Substitutions in a minibinder against a Pseudomonas DUF3304 protein

The site on this DUF3304 domain-containing protein, from the Pseudomonas syringae group, posed a problem of mixed chemistry. Its strands displayed aliphatic, aromatic and polar side chains, while the adjoining loops carried several acids. A binder had to cover nonpolar surface while compensating any polar groups that it cut off from water.

Target sequence: MKRKILIHAIARWPKLTATFLILALWDFATPYVSVYYSDKADGELSYTWITDHRISRGGIEPGGATGDSGHIFQKKDFFMYFQWWDNAGISGCVNIDPQWPETTIFIDANGRIDLNVKGATDVKRFSLCPGGEDPDFLGLARPVE

Starting binder, a helical design of 63 residues: DEDFYRRFSEELERLSASGALSEEVLERLLEELIAARRSLSPEEFDASFAVYNRFLRAFPRSR

Structure prediction before any mutation:
Amino acid sequence: MKRKILIHAIARWPKLTATFLILALWDFATPYVSVYYSDKADGELSYTWITDHRISRGGIEPGGATGDSGHIFQKKDFFMYFQWWDNAGISGCVNIDPQWPETTIFIDANGRIDLNVKGATDVKRFSLCPGGEDPDFLGLARPVE
Amino acid sequence: DEDFYRRFSEELERLSASGALSEEVLERLLEELIAARRSLSPEEFDASFAVYNRFLRAFPRSR
């Protein structure tokens, strides 16, 4: 094997390494949102993520979590909504403003956002969805100041 | 385009009254609303989403 072939292979290896490091830093810088569901709940929490142009659905078992990501450079018209409902018919919807590194929301066993766990729910990073003035639709009875 | 809120609200009311409102139909309507978001004023989008959420909340889902 010629020495020039080996030298070119080594030179390309540092470029591949730099590329992966840049991609890894991009992933790390991306803000994430996590929603946790109480382990004392009786059943699955069904949900819909509505993020920008993407809609995804699923369920959270008691004690489980779901999540989605914002963008490093969020456009002015970026939006993120999270809707959920439980087996008892309690439901909620929030508009989330993701912040690096992570925004967290805890939903209690009654399907309501848990405001009593200090530092657990980032109340400054979400607001009511449109139509949220109806207290039965959201886990919050009133807008949080 | 011009009156998305009216058409969207009337469609939801019509489907609900006729008994044709299903989980699949609600999913399609949400996708349609989100696809239209960039062409709507913030006020028109919020009003449309509020109507959607009222029908979603009233829809008999897993209990």

Nothing was measured in a laboratory: the structures were predicted, and each effect was judged from the modelled interface. Each variant was made from the current lead, the best design up to that point, and compared with it.

Variant 1. V51A, in helix 3, scored far below the starting design and was discarded. Binder Val51 had made no consistent contact with the target, yet the alanine variant could not be placed reliably on it. The contacts did not explain this, although valine may have supported the binder's own fold.

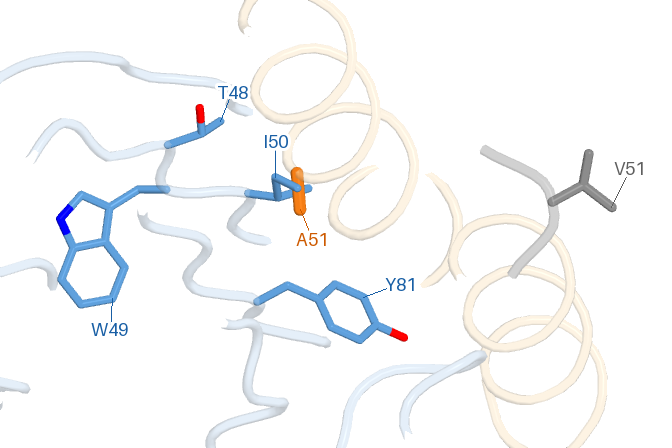
V51A overlaid on the earlier pose near target Thr48, Ile50 and Tyr81, with the old side chain gray, the new one orange and target residues blue. Here and below, any dashes link polar atoms that lie close in one sampled model; the text follows the consensus of the predictions, so the two can differ.

Variant 2. R38D in helix 2, with N53Q and L56F in helix 3, raised predicted affinity, and all three were kept. Binder Leu56 had only grazed target Gln83, whereas phenylalanine lay against both Gln83 and Trp85, plausibly burying more surface. Binder Gln53 rested on target Cys93 and Gly131, giving up asparagine's hydrogen bonds to Gln83 and the Pro130 backbone. Binder position 38 exchanged a marginal contact with target Asp77 for one with His53. The individual contributions were not separated.

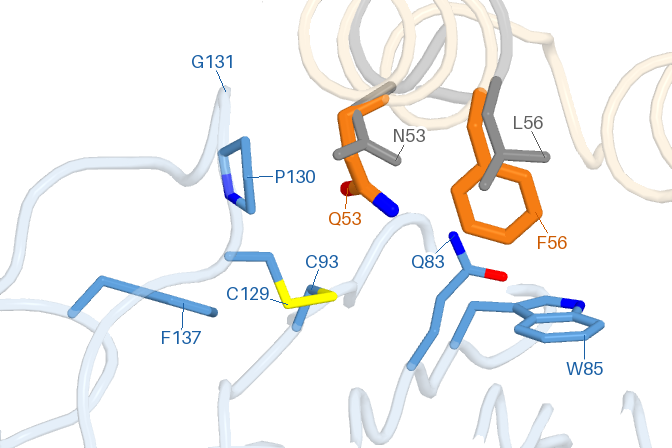
N53Q and L56F with target Gln83, Trp85, Cys93, Pro130 and Gly131.

Variant 3. The combination of L30V, E31D and F56Y was expected to be a weaker binder than the current lead. In helix 2, the shorter Val30 scarcely reached target Ile50 and Ile55, while binder Asp31 kept a salt bridge to target Arg57 but lost contact with Ile55. Binder Tyr56 retained phenylalanine's partners, so thinner packing on the isoleucines seemed the likelier cause.

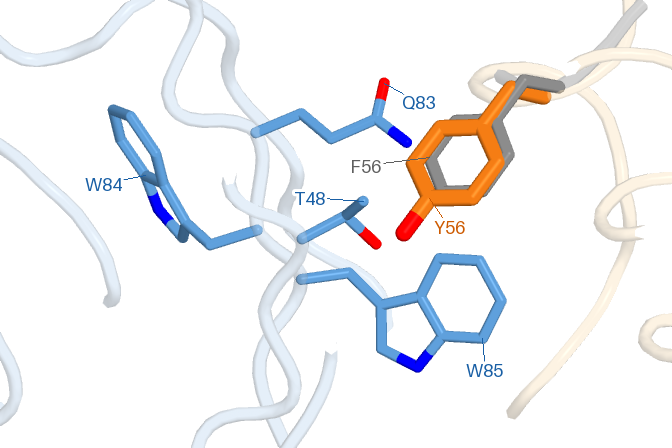
F56Y with target Thr48, Gln83 and Trp85.

Variant 4. Together, I34A, R37K and Q53N were predicted to destabilize the complex. In helix 2, Ile34 had covered target Ile50, His53 and Ile55, but alanine reached only Ile55. Binder Lys37 still touched target Phe79 and Asp52, but lacked the salt bridges that arginine's broad guanidinium group had made to Asp52 and Asp77. Binder Asn53 recovered its original hydrogen bonds, apparently without offsetting these losses.

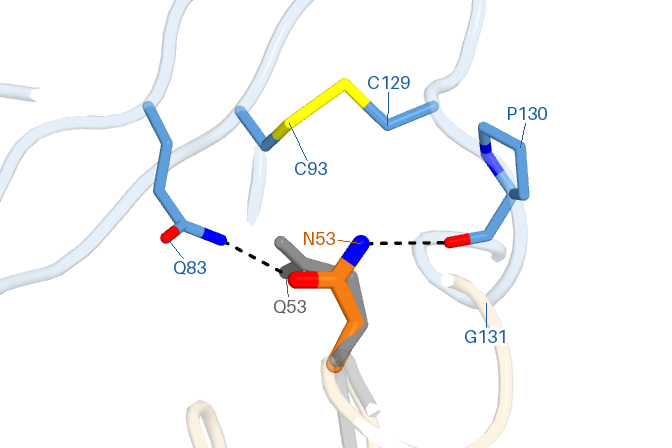
Q53N with target Gln83, Cys93, Pro130 and Gly131.

Variant 5. With I34V and F56L, predicted affinity was lower. Binder Val34, one carbon smaller than isoleucine, no longer reached target Ile50. Binder Leu56 lost target Trp85 and only brushed Gln83. Both substitutions reduced packing, and either could have been responsible.

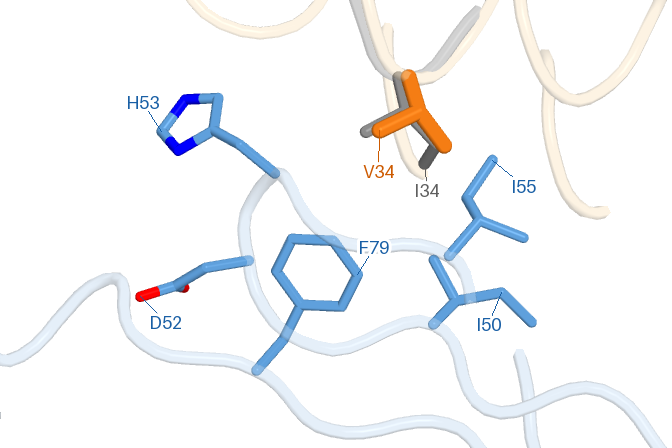
I34V with target Ile50, His53, Ile55 and Phe79.

Variant 6. The variant carrying D1S, E10A and F56P scored below the current lead. Binder positions 1, at the N terminus, and 10, in helix 1, had no lasting target contact before or after. Pro56 lost the ring's contacts with target Gln83 and Trp85, and binder Gln53, Arg61 and Arg63 also lost contacts. Proline lacks a backbone amide hydrogen and may have disturbed the end of helix 3.

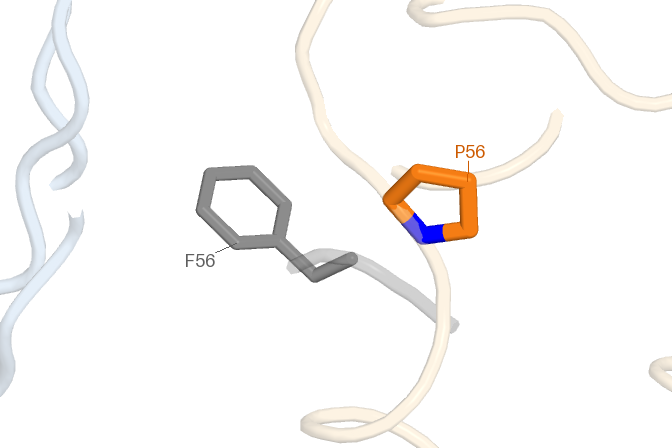
F56P with the old binder overlaid on the new pose and no target residue near enough to draw.

Variant 7. A50L alone made predicted affinity much lower. In helix 3, binder Ala50 had sat against target Pro130. Leucine met Gly131 instead, and binder Gln53 lost its own contact with that glycine. The helix probably approached this target loop too closely to accommodate a bulky side chain.

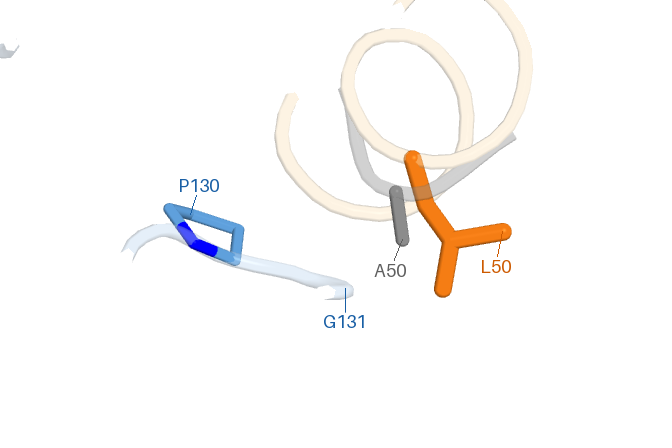
A50L with target Pro130 and Gly131.

Variant 8. A50G with R57Q scored about level with the current lead and was not retained. Binder Gly50 made only faint contact with target Pro130 and Gly131. Binder Gln57 gave up arginine's salt bridge to target Glu133 and its hydrogen bond to the Gly131 backbone. Unless the substitutions offset each other, those interactions contributed little, as is common for polar contacts exposed to water.

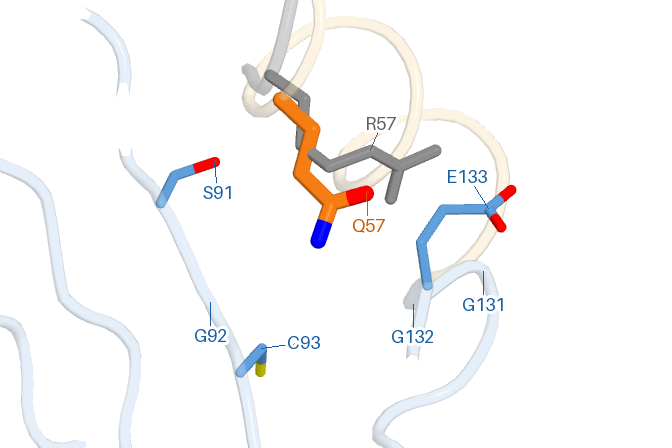
R57Q with target Ser91, Cys93, Gly131 and Glu133.

Variant 9. L30S was predicted to destabilize the complex severely. Binder Leu30 had rested on target Ile50 and Ile55, and with serine no dependable binding arrangement emerged. A small hydroxyl side chain is a poor cover for two isoleucines, which suggested that this leucine was a hydrophobic anchor.

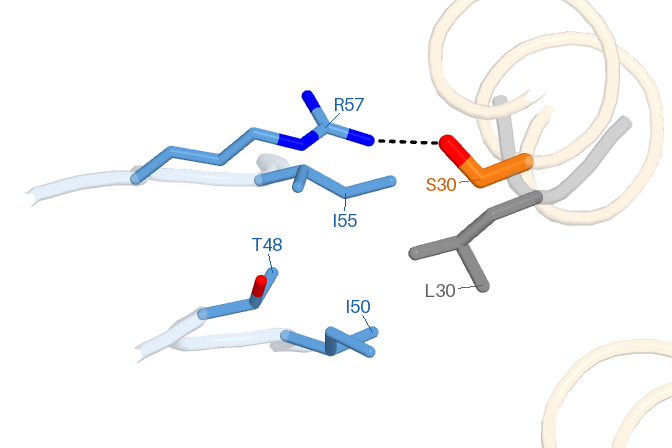
L30S with target Thr48, Ile50, Ile55 and Arg57.

Variant 10. P42R, F56H and R57P, all in helix 3, left predicted affinity essentially unchanged, and the current lead stood. Unlike the proline it replaced, binder Arg42 engaged the target, touching Phe79 and hydrogen bonding to Tyr81 and the Asp77 backbone. Binder His56 kept only target Trp85, and Pro57 had no stable partner. The binder also shifted, taking its Leu30 and Ile34 off target Ile50, so gains and losses may have cancelled.

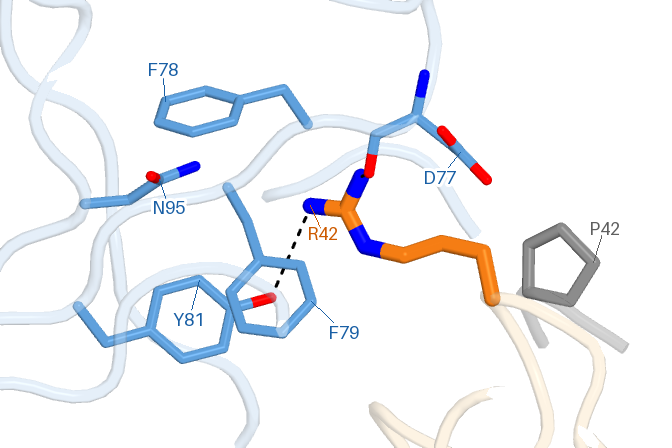
P42R with target Asp77, Phe79 and Tyr81.

Variant 11. D46E scored about the same as the current lead and was not adopted. Either acid at this helix 3 position lay against target Pro130, so the extra methylene appeared to add nothing useful.

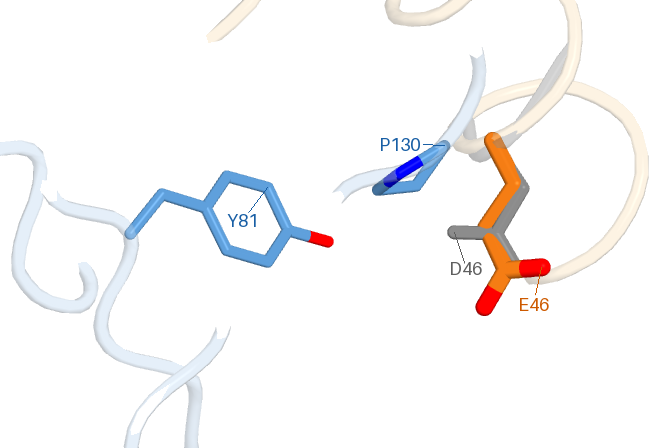
D46E with target Tyr81 and Pro130.

Variant 12. Pairing I34P with A50V gave what was expected to be a far weaker binder. No convincing complex was modelled, whereas binder Ile34 had previously covered target Ile50, His53 and Ile55, and binder Ala50 had met target Pro130. Proline could have distorted helix 2, and branched valine could have crowded the target loop, but the two effects were not distinguishable.

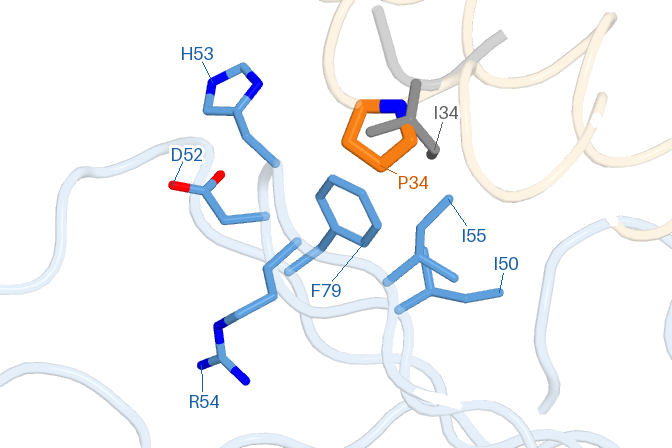
I34P overlaid on the earlier pose, with target Ile50, His53, Ile55 and Phe79.

Variant 13. D1S with R57D scored above the current lead and replaced it. Binder position 1 again had no persistent contact, which pointed to position 57 without proving its role. There, aspartate formed a hydrogen bond to target Ser91 in place of arginine's interactions with Gly131 and Glu133. A short polar side chain directed at the strand may have suited this position better than a long, flexible one reaching for the loop.

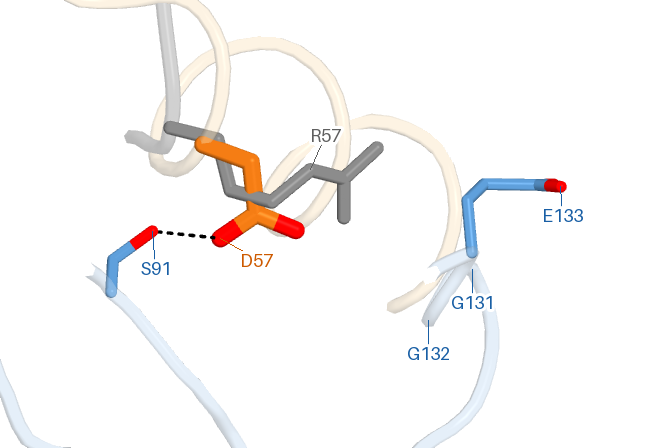
R57D with target Ser91, Gly131 and Glu133.

Variant 14. D38E made no appreciable difference to predicted affinity, and aspartate was retained. Binder Asp38, in helix 2, had by now formed a hydrogen bond to target His53, while glutamate found no regular partner. That bond therefore seemed dispensable.

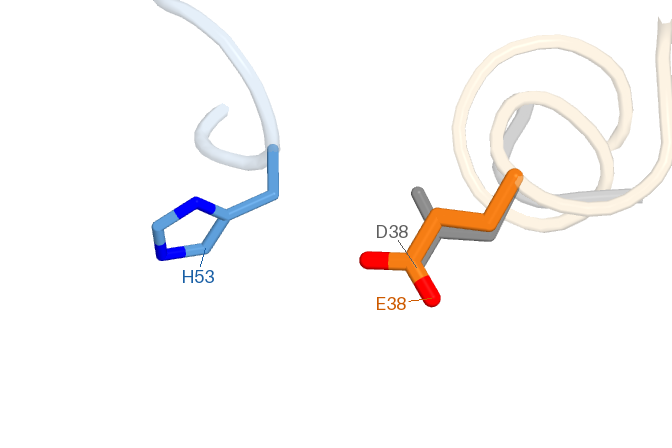
D38E with target His53.

Variant 15. P60V, near the end of helix 3, was predicted to stabilize the complex and was carried forward. Binder Pro60 had made no sustained contact, but valine settled against target Trp85, Gly89 and Ser91. Binder Arg61 moved from target Trp85 to a salt bridge with Glu133, and binder Arg63 gained a hydrogen bond to the backbone of target Asp86. The benefit could have come from the new nonpolar packing, from freeing the backbone of proline's constraint, or from both.

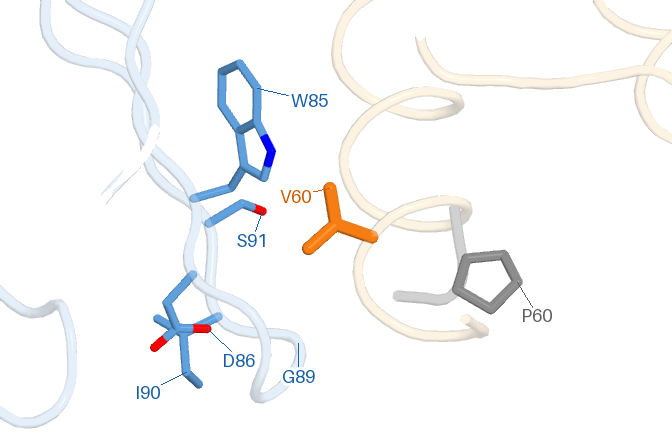
P60V with target Trp85, Asp86, Gly89 and Ser91.

Variant 16. D57S scored on a par with the current lead, which was kept. Serine preserved the hydrogen bond to target Ser91 while removing both aspartate's contact with target Glu133 and the close approach of their like charges. This suggested that the hydrogen bond mattered more than a negative charge at this position.

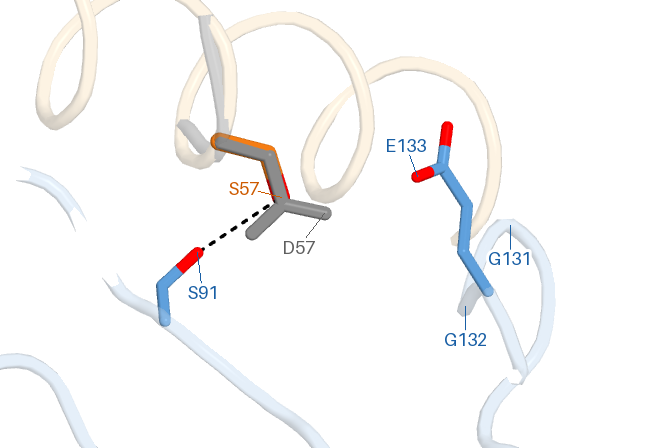
D57S with target Ser91, Gly131 and Glu133.

The best design overall was variant 15, which carried D1S, R38D, N53Q, L56F, R57D and P60V. It scored far above the starting design, and its interface was predicted with confidence.

Final sequence: SEDFYRRFSEELERLSASGALSEEVLERLLEELIAARDSLSPEEFDASFAVYQRFFDAFVRSR

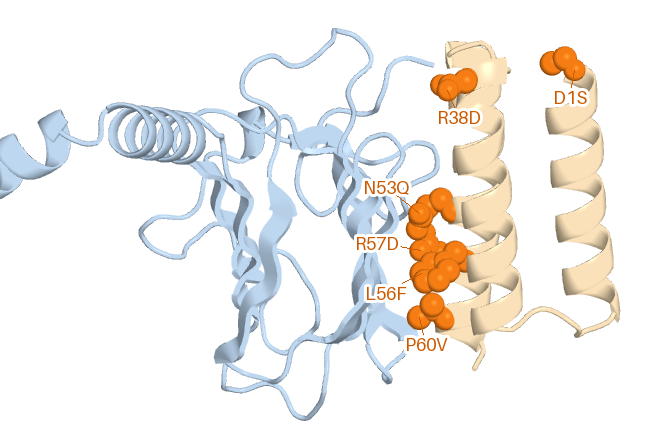
The final complex, with the target pale blue, the binder pale orange and side chains that differ from the start shown as orange spheres.

On helix 2, the predictions favored large aliphatic side chains at binder positions 30 and 34, covering target Ile50 and Ile55. The evidence was most direct for Leu30, because Ile34 was changed only alongside other residues. The same caution applied to binder Arg37, which bridged target Asp52 and Asp77 beside this patch.

On helix 3, they favored a small residue at binder position 50 against target Pro130, probably an aromatic ring at 56 against target Gln83 and Trp85, and valine over proline at 60 against the same tryptophan. Binder position 57 appeared to suit a short hydrogen-bonding partner for target Ser91, either aspartate or serine. Binder Gln53 hydrogen bonded to target Gln83 in the final model but was never tested alone. Binder Phe45 and Phe49, which met target Phe79 and Tyr81 respectively, were never varied.

The predictions argued against shrinking binder Leu30 or Ile34, adding bulk at position 50, and replacing Val51 with alanine, even though that valine had no steady target contact. Variants with proline at binder position 34 or 56 also scored poorly. Overall, the models were more sensitive to close nonpolar packing than to polar contacts such as those with target His53 and Glu133.